# Side-chain swaps in a minibinder against an HU domain protein

The target is an HU domain-containing protein from Bacteroidota, or possibly one domain of it. Its binding site spans helices and strands, mixing hydrophobic and charged side chains.

Target sequence: MSLRYRITKRNNSLKNNTEQYILQAVNTGTIELDYISKLISEECSLHEVDVKAVLIALGLKLEFFLTDGKIVELGDIGRFKMGFNGTASNDPNTLTPKRNIKKYHINYQPSKKLKQRLKAGVDTYKEGRRG

Starting binder, 75 residues: SNEDKIASYLLQLLQMAKAAAVLYAQLESIEDSGDDSKDAKKEKKRLKKAIKAAQKAIQKQMSKIMDALERLRNQ

Co-folded model of the target and the binder:
Amino acid sequence: MSLRYRITKRNNSLKNNTEQYILQAVNTGTIELDYISKLISEECSLHEVDVKAVLIALGLKLEFFLTDGKIVELGDIGRFKMGFNGTASNDPNTLTPKRNIKKYHINYQPSKKLKQRLKAGVDTYKEGRRG
Amino acid sequence: SNEDKIASYLLQLLQMAKAAAVLYAQLESIEDSGDDSKDAKKEKKRLKKAIKAAQKAIQKQMSKIMDALERLRNQ
Repeated sequence: MSLRYRITKRNNSLKNNTEQYILQAVNTGTIELDYISKLISEECSLHEVDVKAVLIALGLKLEFFLTDGKIVELGDIGRFKMGFNGTASNDPNTLTPKRNIKKYHINYQPSKKLKQRLKAGVDTYKEGRRG
Repeated sequence: SNEDKIASYLLQLLQMAKAAAVLYAQLESIEDSGDDSKDAKKEKKRLKKAIKAAQKAIQKQMSKIMDALERLRNQ
């Protein structure tokens, strides 16, 4: 398991016009639903159609619990929660969701376990060495 | 199908969460190291900006999931 990288020039470098270079992660492809469903089906002894049904059900429960104000924790992946931001008022009696909430948003936080595993390292390779 | 879209969007959301977790882990590594050099401070700032962008992308993906679920309900 490895992560591809490339070397790129920073556009917003120092004011003194010193050029700097950084490593940037490179995605090597997209994994599609049918492939993931096949892998899960083989590993968990489930039919692919049942895997898809479970994923749809998970989406429904995520929507339900997040809009109910719950934090949803998906094991080591971490947690999702709904919040909002908006406008302030000098008088608390004039605050209403319709008037003062401007955006709802979803926040993600990885689990401590996942962060610790990722800090231990992910193998990397430079773009062009393996294909 | 709408069902396939919902499942696909959910898997993409989980992939995006993992990508964000890499950024969080990298930031935490610098913070744990105690490196307060100019270069470390610049890298922390870059990572915080990338995390904010990743959270915004996750929010958009969740909105796509919710929109697709609403369309499924209205069929």

All structures and binding outcomes here are computed, and none has been measured. Each variant is built on and compared with the template, the best design so far.

## D4M

Q: Binder Asp4, in helix 1, only grazes target Leu33 and Lys52. How does methionine fare?

A: Predicted binding is greatly reduced, and no reliable pose emerges. Aspartate's sparse contacts do not explain why.

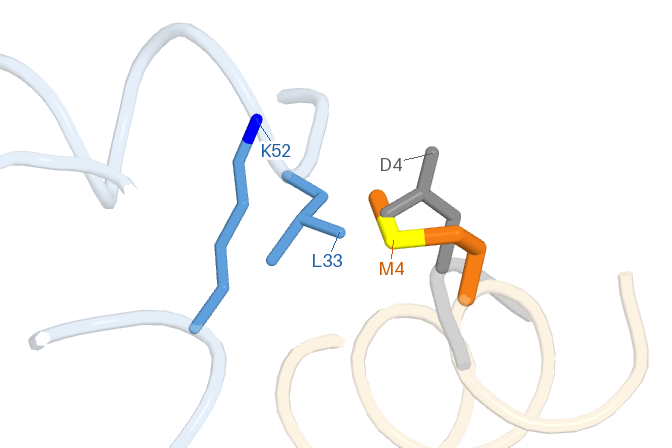
D4M beside target Leu33 and Lys52, with the old side chain gray, the new one orange and target residues blue. Dashes in these pictures mark polar contacts in a single prediction; only those that persist from model to model count as bonds in the text.

## D32W

Q: Binder Asp32 forms a salt bridge with target Lys119. What does tryptophan do here?

A: It is predicted to be very damaging. The binder's placement becomes uncertain, plausibly because a neutral ring cannot replace the charge pairing.

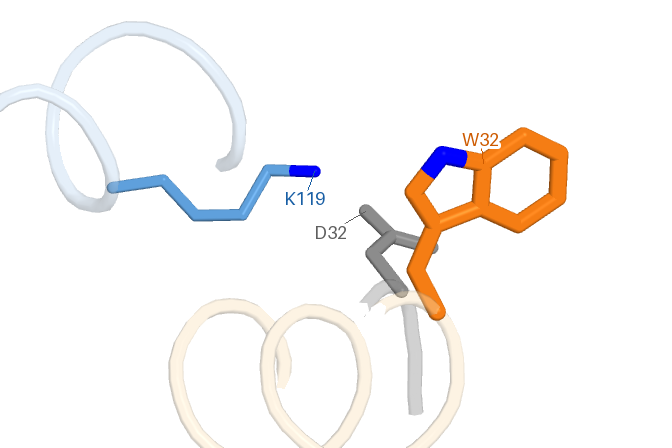
D32W overlaid on the template's pose, near target Lys119.

## L10T

Q: Binder Leu10 rests against target Leu55 and Leu58. What follows a swap to threonine?

A: Predicted binding is improved, and this variant becomes the template. Thr10 keeps the Leu58 contact, while it and binder Leu11 lose Leu55. Binder Met62 gains target Leu62 and Glu63, and binder Ile65 gains target Gly59. The smaller side chain may let helix 2 settle closer.

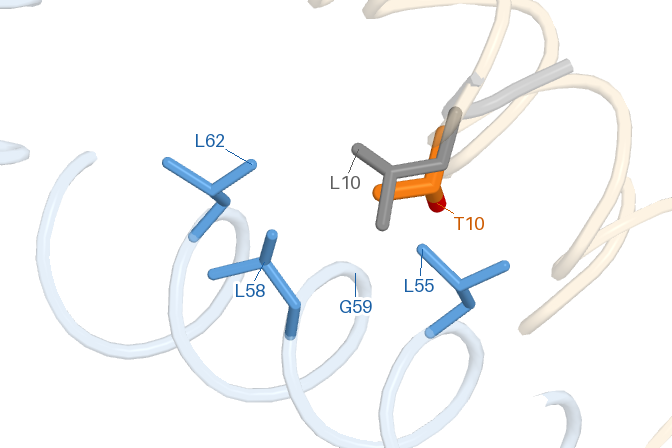
L10T among target Leu55, Leu58, Gly59 and Leu62.

## E3D

Q: Binder Glu3 lies against target Ile56. Does shortening it to aspartate matter?

A: The swap brings a large predicted loss, with no dependable pose. Charge is preserved, so glutamate's extra methylene may be needed to reach Ile56.

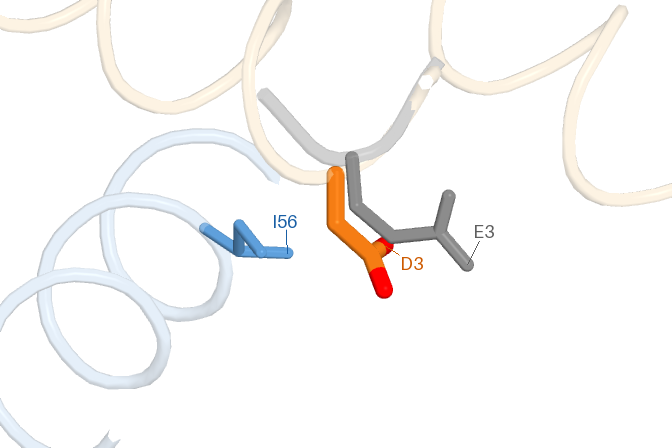
E3D overlaid on the template's pose, near target Ile56.

## E28Y

Q: Binder Glu28 lies against target Lys115 and Lys119, forming salt bridges with both. How does tyrosine compare?

A: This variant is predicted to bind far worse. Its pose is unresolved, probably because tyrosine offers the lysines no negative charge.

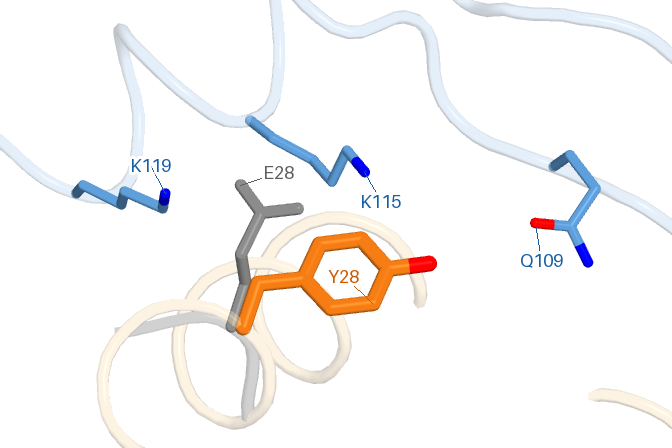
E28Y overlaid on the template's pose, near target Gln109, Lys115 and Lys119.

## A21N

Q: Binder Ala21 sits against target Pro110 and Leu114. What happens with asparagine?

A: Predicted binding is sharply reduced, leaving no trustworthy pose. A larger, polar amide likely fits poorly into this close, nonpolar contact.

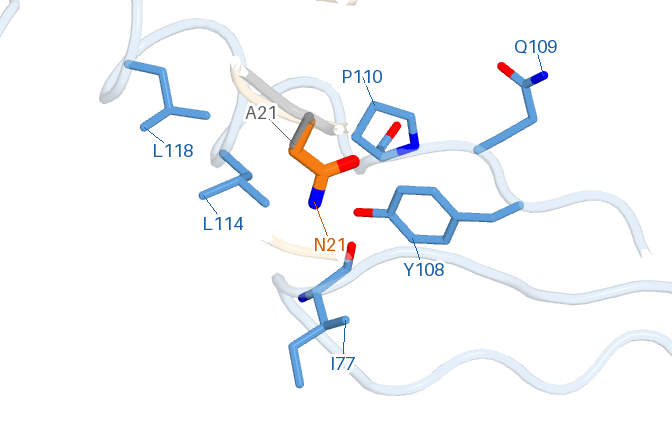
A21N overlaid on the template's pose, near target Tyr108, Pro110 and Leu114.

## L13Y and Y24Q

Q: Binder Leu13 touches target Phe80, while binder Tyr24 touches target Pro110 and hydrogen-bonds to Gln109. What if they become tyrosine and glutamine, respectively?

A: The pair is predicted to be very damaging, and the complex is uncertain. Crowding at Phe80 or loss of the ring against Pro110 could be responsible.

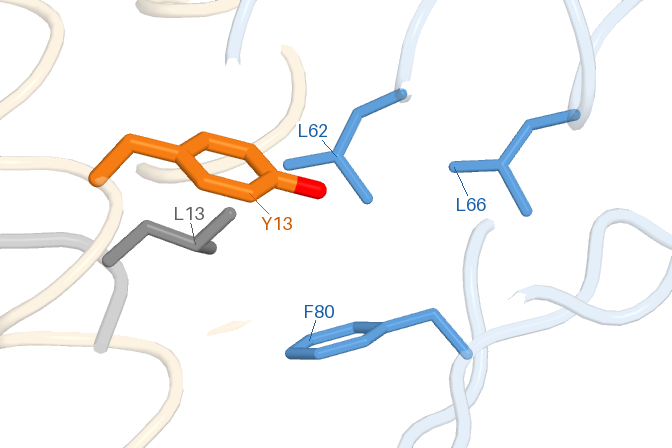
L13Y overlaid on the template's pose, near target Leu62, Leu66 and Phe80.

## D4W

Q: Binder Asp4 still only brushes target Leu33 and Lys52. How does tryptophan fare?

A: The result is a predicted loss. Trp4 does press against both residues, but binder Glu3 loses target Ile56. The added bulk may shift this end of helix 1.

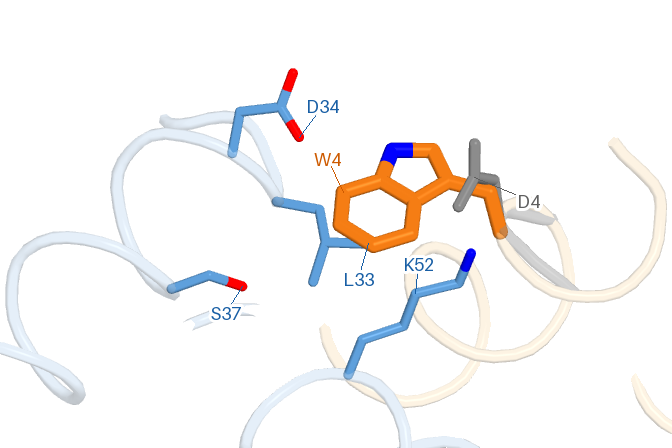
D4W beside target Leu33, Asp34, Ser37 and Lys52.

## L13I

Q: Binder Leu13 contacts target Phe80. What does its isomer, isoleucine, do?

A: Predicted binding is reduced. Ile13 still meets Phe80, and binder Thr10 and Tyr24 gain target Gly59 and Lys115, respectively. However, binder Ala17 loses its backbone hydrogen bond to target Tyr108, and binder Met62 loses target Glu63. Branching nearer the backbone may nudge the helix out of position.

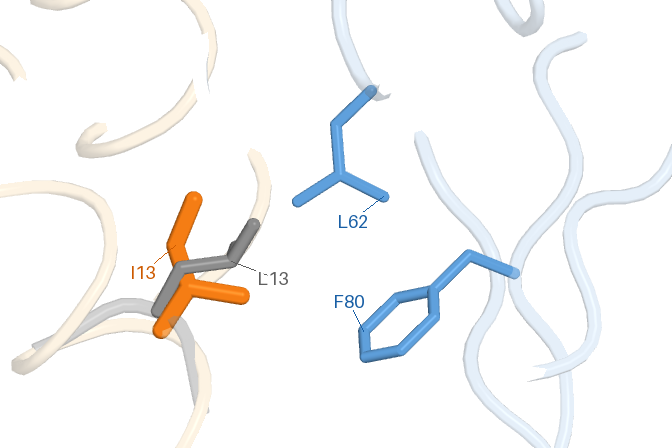
L13I beside target Leu62 and Phe80.

## A17G and E28D

Q: Binder Ala17 meets target Tyr108 through packing and a backbone hydrogen bond, and binder Glu28 bridges target Lys115 and Lys119. What follows shortening them to glycine and aspartate?

A: A large predicted loss follows, without a credible pose. Glycine may loosen the helix, and aspartate may fall short of the lysines, but the effects cannot be separated.

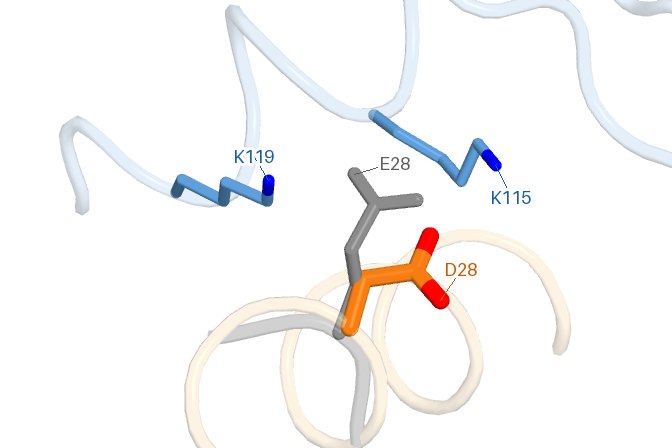
E28D overlaid on the template's pose, near target Lys115 and Lys119.

## L14K

Q: Binder Leu14 makes only glancing contact with target Leu58, Leu74 and Ile77. How does lysine compare?

A: Lysine is predicted to be very damaging, and no clear pose is found. Even a loosely packed position may be unable to hold a charge among hydrophobic neighbours.

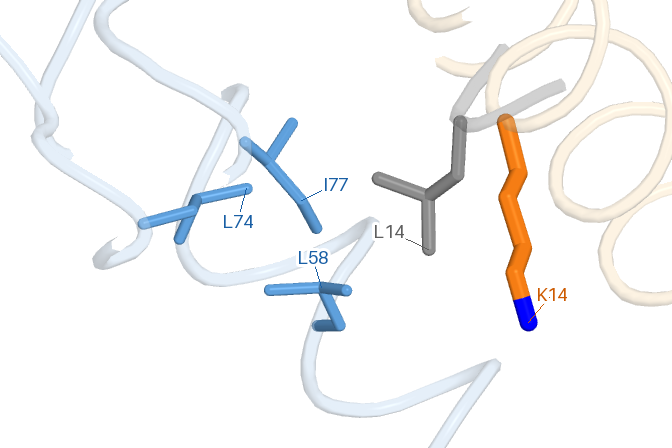
L14K overlaid on the template's pose, near target Leu58, Leu74 and Ile77.

## L69N

Q: Binder Leu69, in helix 2, leans on target Leu60 and Glu63. What happens with asparagine?

A: The swap is predicted to be advantageous and joins L10T in the template. Asn69 keeps the Leu60 contact and hydrogen-bonds to target Glu63 and the backbone of target Gly59, a residue binder Thr10 now touches too. The amide probably satisfies polar groups that leucine can only cover.

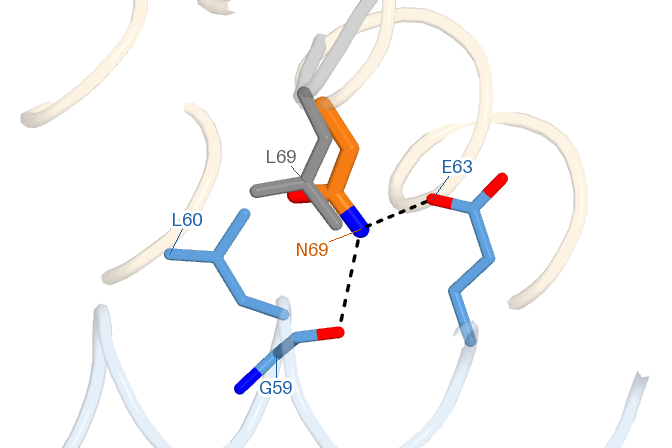
L69N beside target Gly59, Leu60 and Glu63.

## M66R

Q: Binder Met66 lies against target Glu63. What does arginine do here?

A: Predicted binding is greatly reduced, with no reliable pose. A salt bridge might seem possible, but nearby target Met82 and Ile106 may make the spot too hydrophobic for a charge.

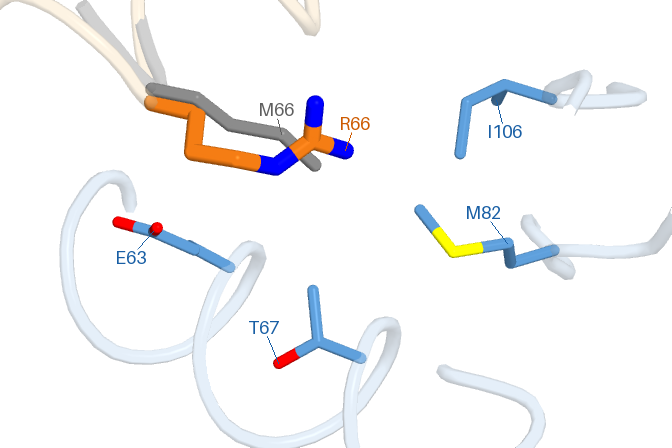
M66R overlaid on the template's pose, near target Glu63, Thr67, Met82 and Ile106.

## K18Q and M66F

Q: Binder Lys18 skims target Leu118, and binder Met66 contacts target Glu63. What if they become glutamine and phenylalanine?

A: This variant is predicted to bind better, so both swaps enter the template. Gln18 only grazes target Leu114 and Leu118, whereas Phe66 covers target Glu63, Thr67 and Met82. Binder Met62 also gains target Phe80. The ring's broader packing may help, though neither swap is tested alone.

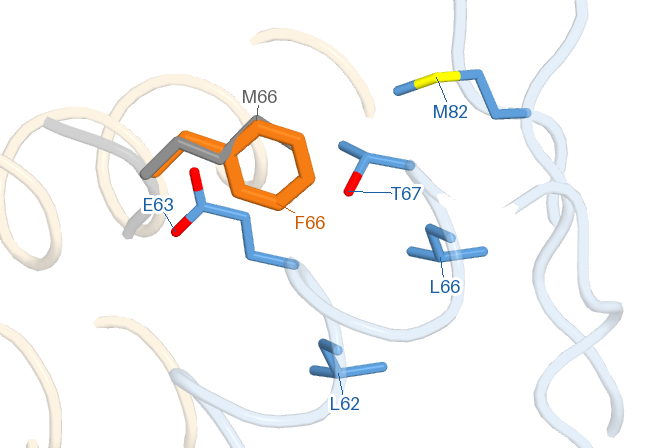
M66F among target Leu62, Glu63, Leu66, Thr67 and Met82.

## Q55I

Q: Binder Gln55 hydrogen-bonds to the backbone of target Tyr108. How does isoleucine fare?

A: It gives a predicted loss. Ile55 touches Tyr108, but its side chain cannot form that bond. Binder Tyr24 also loses its hydrogen bond to target Gln109, while binder Ile6 gains target Gly59. The added packing apparently cannot repay the lost bonds.

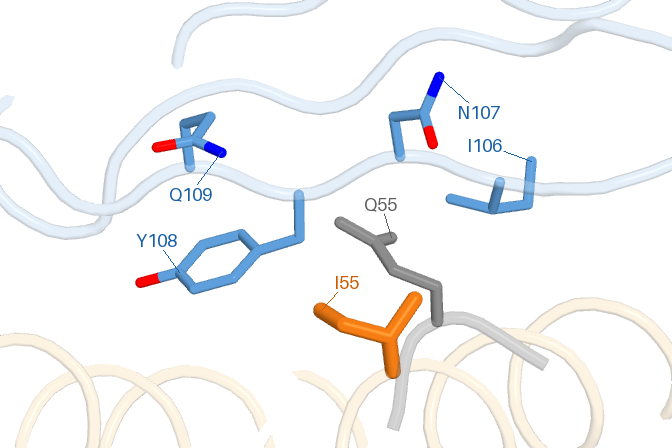
Q55I beside target Ile106, Asn107, Tyr108 and Gln109.

## A17F and F66V

Q: Binder Ala17 nestles against target Tyr108 with a backbone hydrogen bond, and binder Phe66 covers target Glu63, Thr67 and Met82. What do phenylalanine at 17 and valine at 66 do?

A: Together they are predicted to be very damaging, leaving the pose in doubt. Phe17 may collide with Tyr108, Val66 may leave a gap, or both.

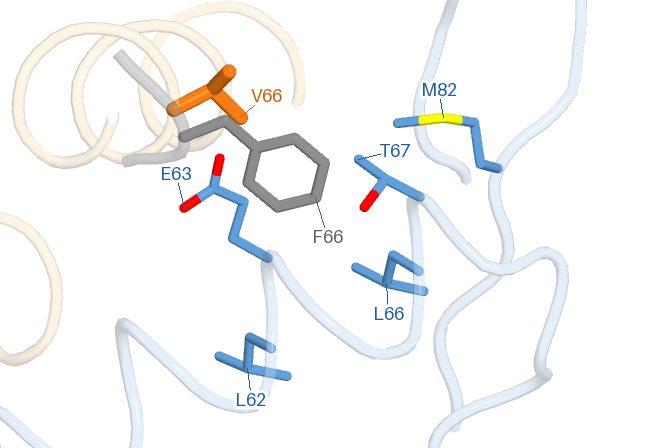
F66V among target Leu62, Glu63, Leu66, Thr67 and Met82.

## I6V

Q: Binder Ile6 touches target Ile56. Does trimming it to valine matter?

A: Predicted binding is essentially unchanged, and the template keeps isoleucine. Val6 still reaches Ile56, although binder Met62 loses target Leu62. The extra carbon appears dispensable.

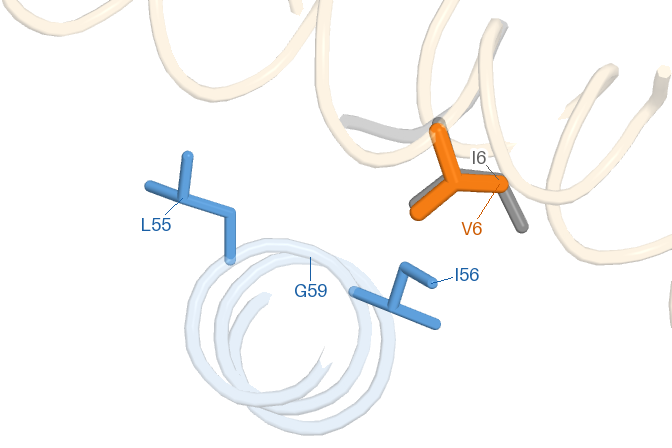
I6V beside target Leu55, Ile56 and Gly59.

## V22W and E28W

Q: Binder Val22 contacts target Leu118, and binder Glu28 pairs with target Lys115 and Lys119. What if both become tryptophan?

A: The variant is predicted to bind far worse and cannot be placed reliably. Lost salt bridges would fit the other Glu28 swaps, though crowding at position 22 may contribute.

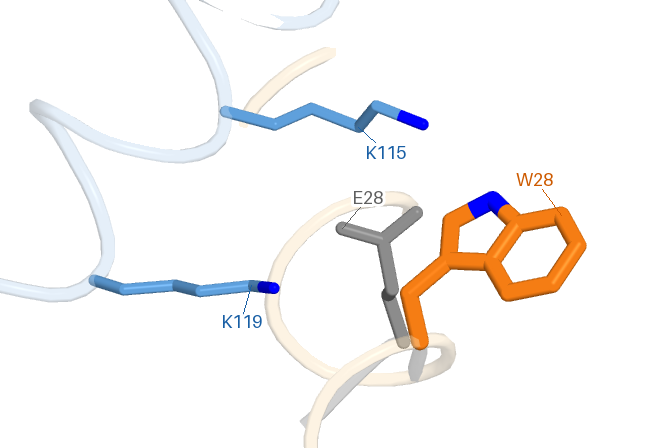
E28W overlaid on the template's pose, near target Lys115 and Lys119.

## F66R and R73N

Q: Binder Phe66 rests on target Glu63, Thr67 and Met82, and binder Arg73 forms a salt bridge with that glutamate. How do arginine at 66 and asparagine at 73 fare?

A: The predicted loss is large, with no convincing pose. Arginine at 66 may suffice to cause it, as M66R suggests, so the cost of losing the salt bridge is unknown.

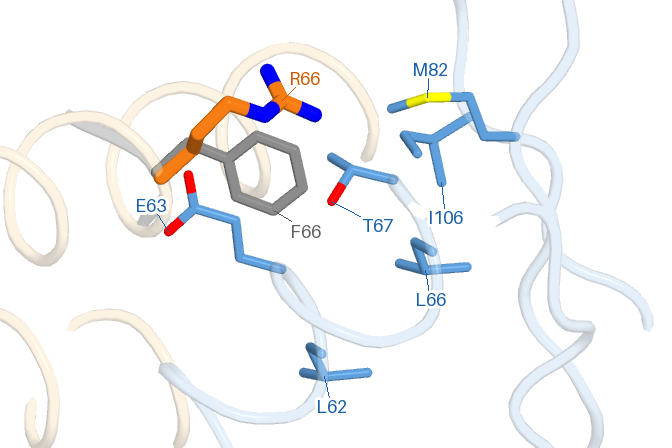
F66R overlaid on the template's pose, near target Glu63, Thr67, Met82 and Ile106.

## The final design

The best design carries L10T, K18Q, M66F and L69N and is predicted to bind far better than the start.

Final sequence: SNEDKIASYTLQLLQMAQAAAVLYAQLESIEDSGDDSKDAKKEKKRLKKAIKAAQKAIQKQMSKIFDANERLRNQ

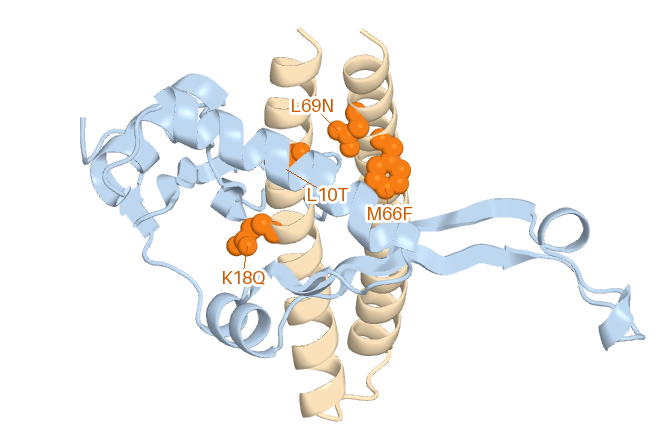
The final complex, with the target pale blue, the binder pale orange and side chains that differ from the start as orange spheres.

## What this target wants from a binder

On binder helix 1, the predictions favor acidic Glu28 and Asp32 facing the target's lysines, small Ala17 and Ala21 against target Tyr108 and Pro110, and leucines at 13 and 14 beside hydrophobic residues. They also prefer threonine over leucine at 10 and glutamate over aspartate at 3.

On helix 2, they favor hydrogen-bonding amides at 55 and 69, where the target's backbone is within reach, and hydrophobic packing from binder Met62 and Phe66. Support for Ala17 and Phe66 comes only from paired swaps, and for Met62 only from contacts.

The predictions argue against removing the acids at binder positions 28 and 32, placing positive charge at 14 or 66, putting an amide at 21, or adding hydrophobic bulk at 4.